User: What is the target?

Reply: It is a bacterial Thoeris ThsB protein with a TIR-like domain; the sequence may cover only that domain.

User: Here is the target: MTTPNIFISHRWAYADDYDKLVDKFEEYSFSYLDYSVPINDPLDEDKTNKIKIALKEQIRQCNYLIIFANMAMANSYWCKYEIEVATHFNKPILSIKPHGYAGNIPTFIQNADTEGGPVGFNTPAIIRKICNKLDHPIPSGV

And the starting 65-residue minibinder: MKKELTKEEEEEAFDIYIDFKVRYGLGDSKEDLKSYLKDAREMFEKFDNPELRYYLNDMEKLLNQ

Predicted structure:
């Protein structure tokens, strides 16, 4: 049995999707550890290096990575960085379409997904994917 | 003949490799990426290390797509 150590890609400029997912995980009593690293745009090289250190360490320690599949993420240096690090460490990557998102799905996100996504924002299905991957009990009511 | 990696050198090589892949995915020009790869090769080839050879080969593959 493996505790879900979940890295959710998180940008303060786009925090609504992250907040919605975390609120839903709590609503379904899904017990997990949040390894996410919230990122603002870097202001200088020292902050960029600290962000890279934090991302590498948190992604190395996580056992499941979630990314939101929208075009705003497609142009993010940090989204691509997170994906490349996670891919190098062979971490499961699930992409989720934000609620109500009708735009294109970025090709690089589709190619990076290892977990049968992009999926719609269906929290019970997401929890089941994570739990099945990690051989972790599915919470009751999911 | 060739030196062994320190942990610091190993982390630097990893950072170079990941940064290359990110820049490639963001659409940097092939000329800029070739220059980046040339610098990376000069550093990585100082070591007899299979992981660094894998990084170089992967970066070359991306440029030749």
């Amino acid at each position: 049995m493996t505790t879900p150590n979940i890295f959710i890609s998180h940008r303060w400029a786009y925090a609504d999707d992250y907040d919605k997912l975390v609120d839903k995980f709590e609503e379904y009593s899904f017990s997990y550890l949040d390894y996410s690293v919230p990122i603002n745009d870097p202001l200088d090289e020292d902050k960029t290096n600290k962000i890279k250190i934090a991302l590498k360490e948190q992604i190395r320690q996580c056992n499941y990575l979630i990314i939101f599949a929208n075009m705003a993420m497609a142009n993010s240096y940090w989204c691509k960085y997170e994906i490349e690090v996670a891919t190098h460490f062979n971490k499961p990557i699930l992409s989720i379409k934000p609620h109500g998102y009708a735009g294109n799905i970025p090709t690089f996100i589709q190619n990076a997904d290892t977990e049968g996504g992009p999926v719609g924002f269906n929290t019970p299905a997401i929890i089941r994917k994570i739990c099945n991957k990690l051989d972790h009990p599915i919470p009751s009511g999911v | 003949m060739k030196k062994e990696l320190t942990k610091e050198e190993e982390e630097e090589a990893f950072d170079i490799y990941i940064d290359f892949k990110v820049r490639y995915g963001l659409g940097d020009s092939k000329e800029d990426l070739k220059s980046y790869l040339k610098d990376a090769r000069e550093m990585f080839e100082k070591f007899d290390n299979p992981e660094l050879r894998y990084y170089l080969n992967d970066m070359e593959k991306l440029l030749n797509q």

Where is the site?

Reply: On target helices, at K52, I53, K56, E57, N75, Y77, K80, Y81, E84, V85, H88 and F89. All structures and outcomes here come from computation, not measurement. The starting binder has no reliable placement, so its contacts are unknown.

User: Is the P50A variant, in binder helix 3, predicted to be the better binder?

Reply: No, predicted comparable. Alanine usually suits helices, but placement stays uncertain, and the start remains the baseline, the design to beat.

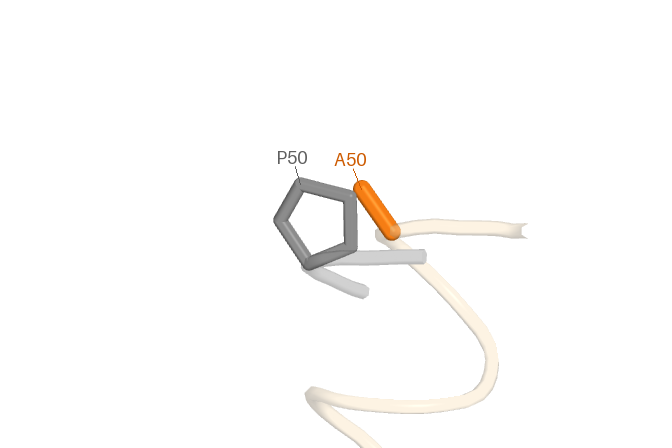
Binder P50A, old side chain gray and new orange; target residues, blue in close-ups, are too distant to appear. Only one of the repeated predictions is pictured each time, with dashes for its possible hydrogen bonds; the description keeps to bonds found in a majority of the models.

User: How is predicted binding affected by K21H with G25W, in helix 1?

Reply: Negatively. Both add rings, but without a settled position, contacts cannot explain the decline.

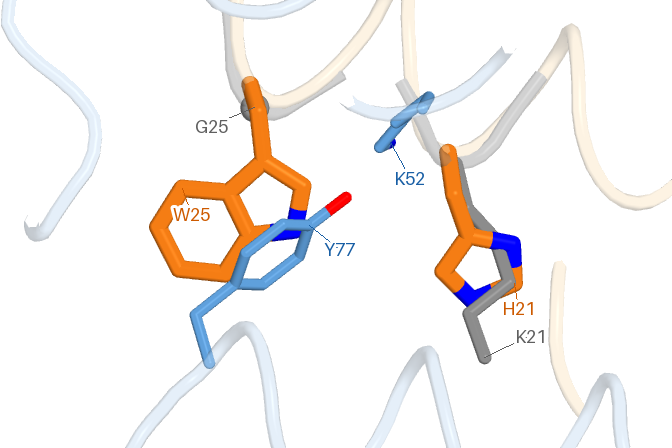
G25W and K21H, with target K52 and Y77.

User: True or false: F14M with Y17Q, also in helix 1, would cost predicted binding.

Reply: False; it is retained. Flexible side chains replace aromatic ones, and placement remains unresolved.

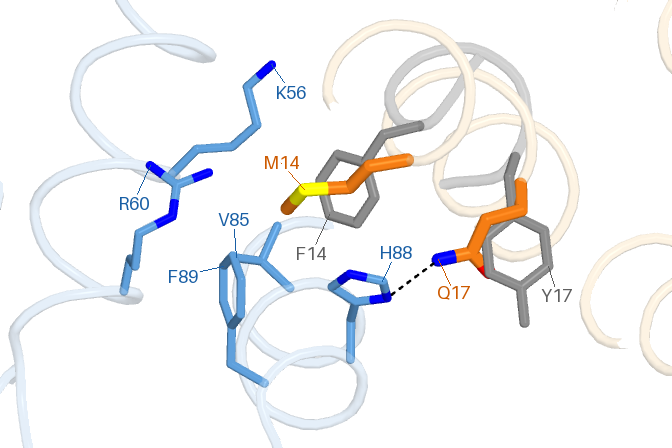
F14M and Y17Q, with target K56, V85, H88 and F89.

User: Is F14Q with Y17W expected to increase affinity?

Reply: No; a decrease is expected. Position 14 turns polar and 17 grows, with no dependable contacts to judge either by.

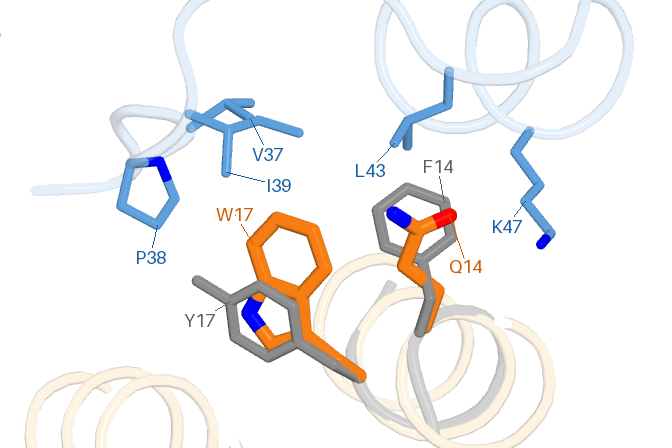
F14Q and Y17W, with target V37, P38 and I39.

User: Is F14Y with D19T, along the same helix, predicted to bind better?

Reply: No, predicted worse. The ring gains a hydroxyl and an acid disappears, while the binder's position stays unclear.

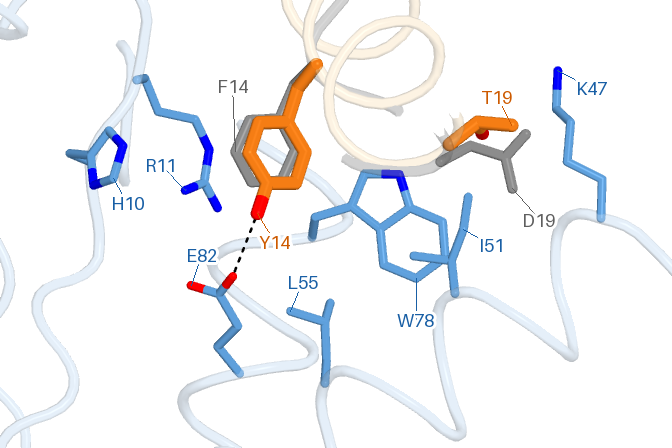
F14Y and D19T, with target H10, R11 and W78.

User: How do the neighbouring changes I18T and D19N affect predicted binding?

Reply: Negatively. Threonine offers less hydrophobic surface and asparagine drops a charge, but no trustworthy interface emerges.

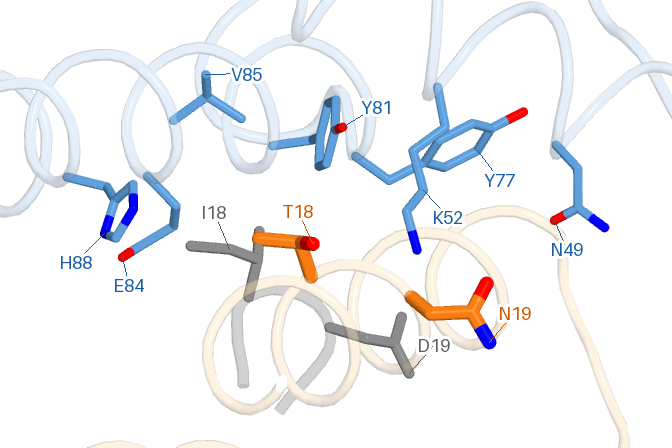
I18T and D19N, with target Y77, Y81 and V85.

User: True or false: E11R with D19H, both in helix 1, would cost predicted binding.

Reply: True, some is lost. Helix 1 becomes less acidic and is still not reliably placed.

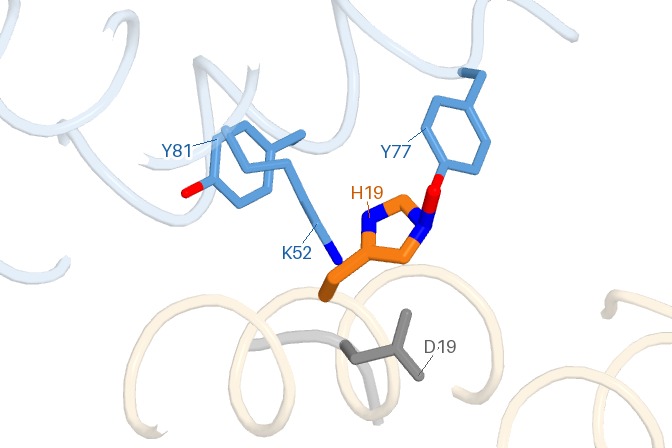
D19H, with target K52, Y77 and Y81.

User: Is D19V with G25D expected to increase affinity?

Reply: No; a decrease is expected. Moving the acid along the helix leaves the docking uncertain.

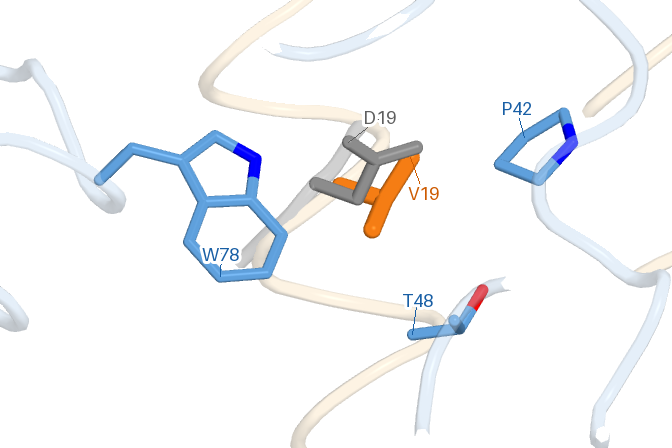
D19V, with target P42, T48 and W78.

User: Is E11R with Y17W predicted to be the better binder?

Reply: No, predicted worse, again without a firm placement. Each change has appeared in another unfavourable pair, but neither is isolated. The start is still the baseline.

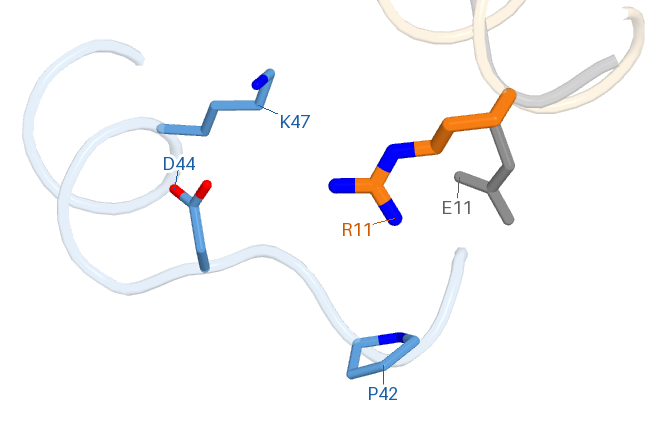
E11R, with target P42, D44 and K47.

User: How is predicted binding affected by E11D alone?

Reply: Positively, by a large margin, making this the baseline. Helix 1 now settles onto the site, and binder D11 forms a salt bridge with target K56. The shorter side chain may position its charge better, though one bridge hardly explains so large a gain.

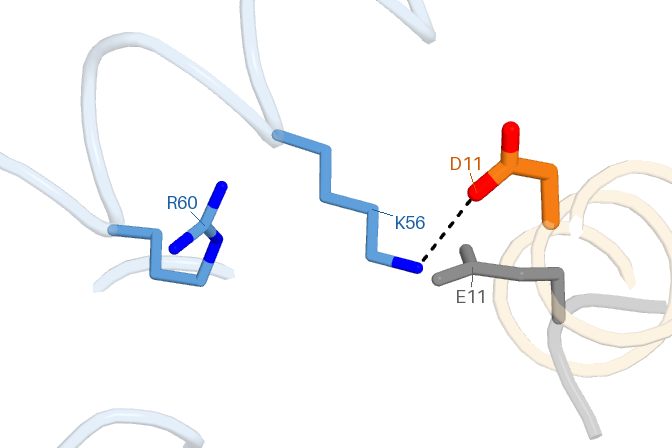
E11D, with target K56 and R60.

User: Binder F14 now rests against target K56, V85, H88 and F89. True or false: F14Y would cost predicted binding.

Reply: True, much is lost, along with the reliable placement. The added hydroxyl probably fits this largely hydrophobic patch poorly, through crowding or burial without a partner.

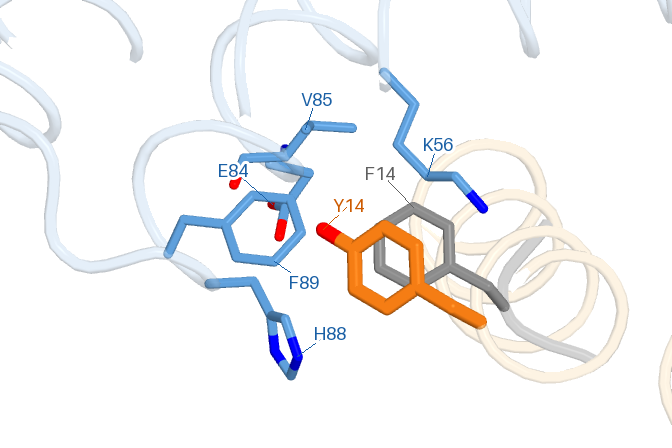
F14Y, with target K56, V85, H88 and F89.

User: Binder D11 pairs with target K56, while K34, in helix 2, has no consistent contact. Is D11W with K34E expected to increase affinity?

Reply: Yes, an increase is expected, and both enter the baseline. W11 lies against target K52, I53 and K56, E34 makes no lasting contact, and binder K7 loses its like-charge approach to K56. Packing may replace the salt bridge, although K34E could also contribute.

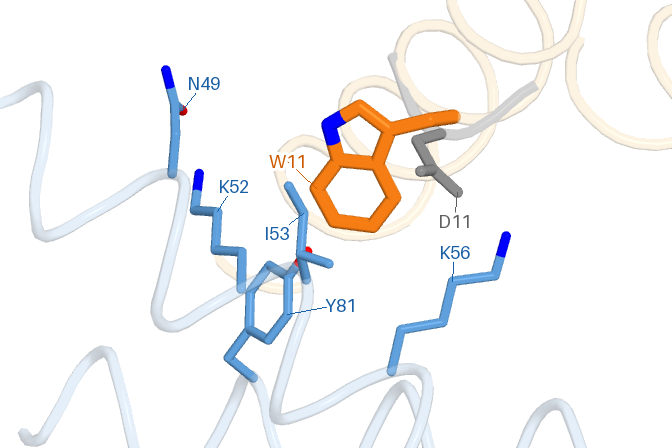
D11W, with target K52, I53 and K56.

User: W11 has that packing, and binder D15, in helix 1, touches and salt-bridges target K52 while hydrogen-bonding to Y81. Is W11D with D15A predicted to bind better?

Reply: Yes, predicted better, so this becomes the baseline. D11 regains target K56, though near the like-charged E57, and A15 only grazes K52 and Y81. New salt bridges join binder K7 to target E57 and binder E10 to K56. These may outweigh the lost contacts, but neither change is isolated.

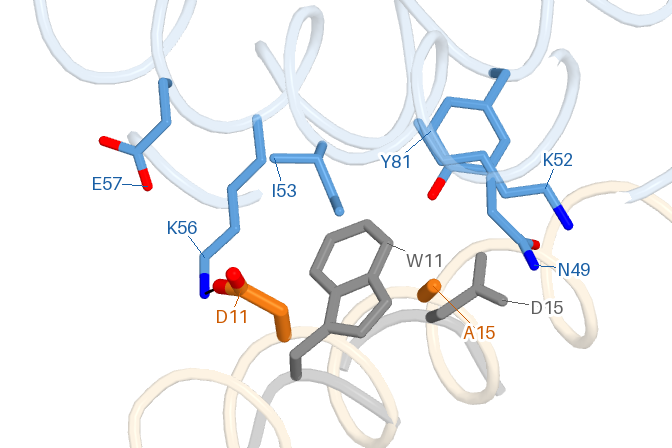
W11D and D15A, with target K52, K56, E57 and Y81.

User: In helix 1, E10 pairs with target K56, and V22 nestles among target Y77, K80, Y81 and E84. How do E10W and V22L affect predicted binding?

Reply: Very negatively, and the placement becomes unreliable. Leucine may overfill valine's space, or tryptophan may be disruptive at 10.

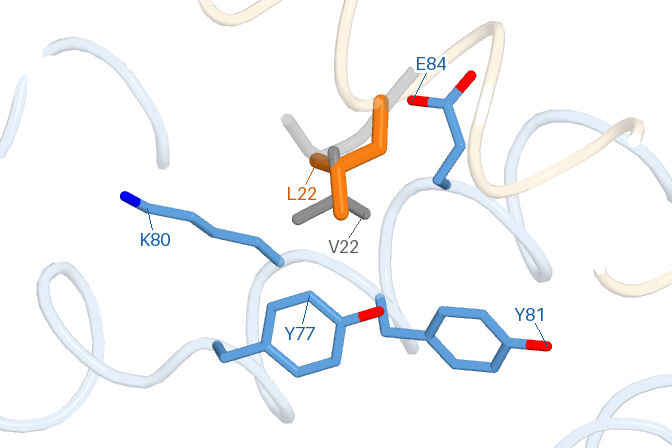
V22L, with target Y77, K80, Y81 and E84.

User: In the same helix, Y17 brushes target H88 and L26 leans on target K80. True or false: Y17F with L26G would cost predicted binding.

Reply: False; it is retained, and the baseline stays. F17 still brushes H88, while G26 loses the contact. Binder D11 gains packing against target I53, and binder K21 loses its salt bridge to target E84. Y17's hydroxyl and L26's side chain look dispensable, unless the effects cancel.

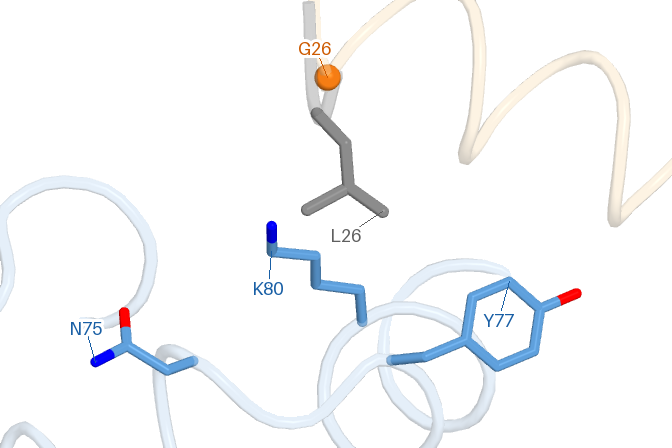
L26G, with target N75, Y77 and K80.

User: Binder D11 bridges to target K56 near E57, and I18 sits against target Y81, E84 and V85. Is D11K with I18L expected to increase affinity?

Reply: No; a large decrease is expected, with no dependable placement. Lysine may repel K56, which would fit the E11R variants, and leucine's different branching may suit position 18 poorly. Either could be responsible.

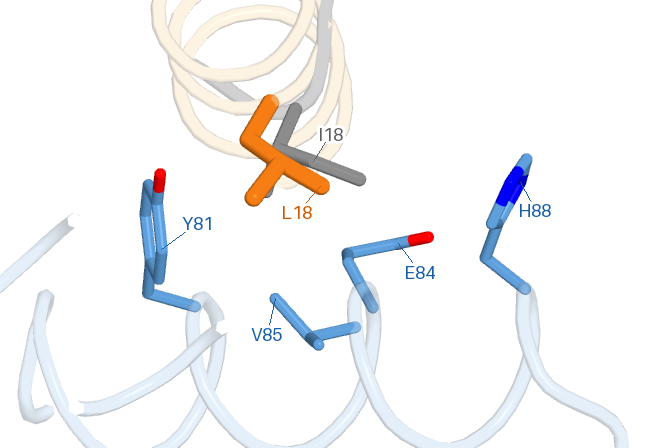
I18L overlaid on the earlier pose, with target Y81, E84 and V85.

User: Given those same contacts for binder E10 and I18, is E10V with I18G predicted to bind better?

Reply: No, predicted far worse, and the position is again uncertain. Glycine removes a central hydrophobic side chain and may loosen the helix, while valine cannot form a salt bridge. Their shares are unknown.

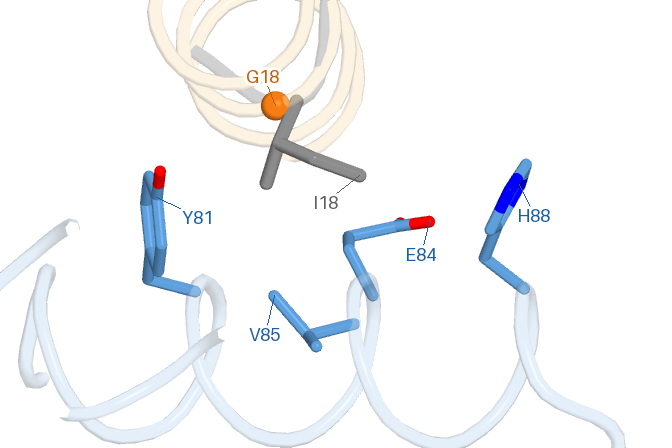
I18G overlaid on the earlier pose, with target Y81, E84 and V85.

User: Neither binder L5, in a loop, nor Y54, in helix 3, consistently touches the target. How do L5M and Y54S affect predicted binding?

Reply: Positively, and both join the baseline. Neither new residue makes a lasting contact, so contacts do not explain the gain. Binder E10 even loses its bridge to target K56, suggesting that pairing is optional.

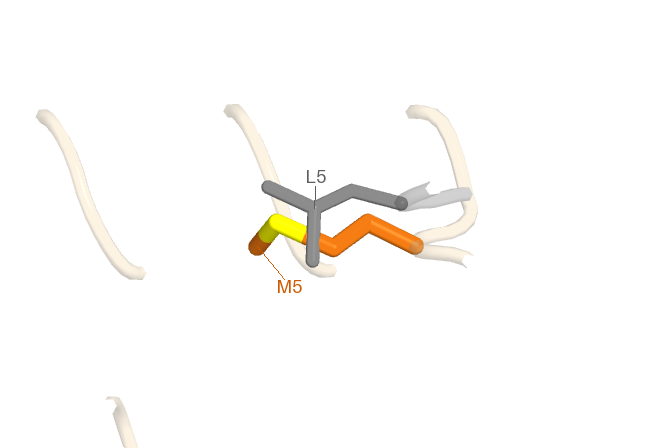
L5M, with no target residue near enough to draw.

User: Binder K30 and K46, in helix 2, also lack stable target contacts. True or false: K30R with K46D would cost predicted binding.

Reply: True, some is lost, so the baseline stands. Neither replacement engages the target. Altered overall charge or helix stability might matter, but the contacts offer no explanation.

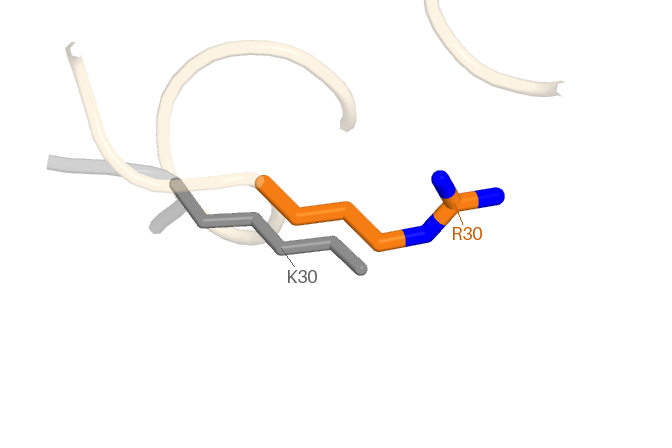
K30R, with no target residue near enough to draw.

User: Which design comes out best?

Reply: The one carrying L5M, E11D, D15A, K34E and Y54S, with a confidently modelled interface and far better predicted binding than the start: MKKEMTKEEEDEAFAIYIDFKVRYGLGDSKEDLESYLKDAREMFEKFDNPELRSYLNDMEKLLNQ

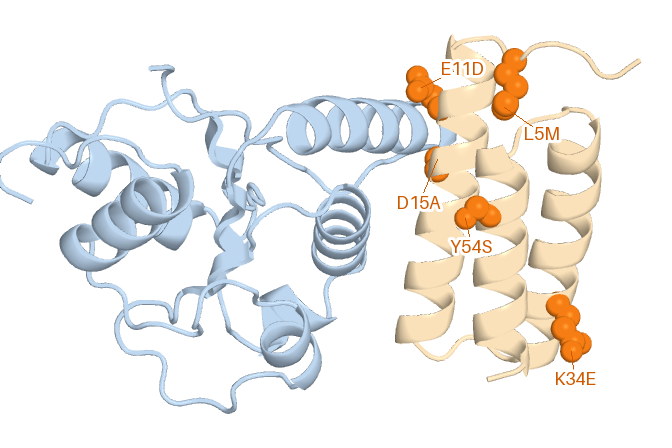
The final complex, target pale blue and binder pale orange, with side chains that differ from the start as orange spheres.

User: What does this target want from a binder?

Reply: The predictions favor one helix with a hydrophobic stripe. Binder F14 covers target K56, V85, H88 and F89; I18 meets Y81, E84 and V85; and V22 fits among Y77, K80, Y81 and E84. Phenylalanine at 14 has the most direct support, since 18 and 22 change only in pairs.

Around that stripe, they favor a short acid at 11 for target K56, although tryptophan also works alongside K34E. Binder K7 pairs with target E57, K21 pairs with E84, and D19 hydrogen-bonds to Y77. Small A15 suffices against target K52, while L26, touching Y77 and K80, seems less essential.

They argue against tyrosine at 14 and, more tentatively, against positive charge at 11, reshaping 18, enlarging 22 or replacing D19.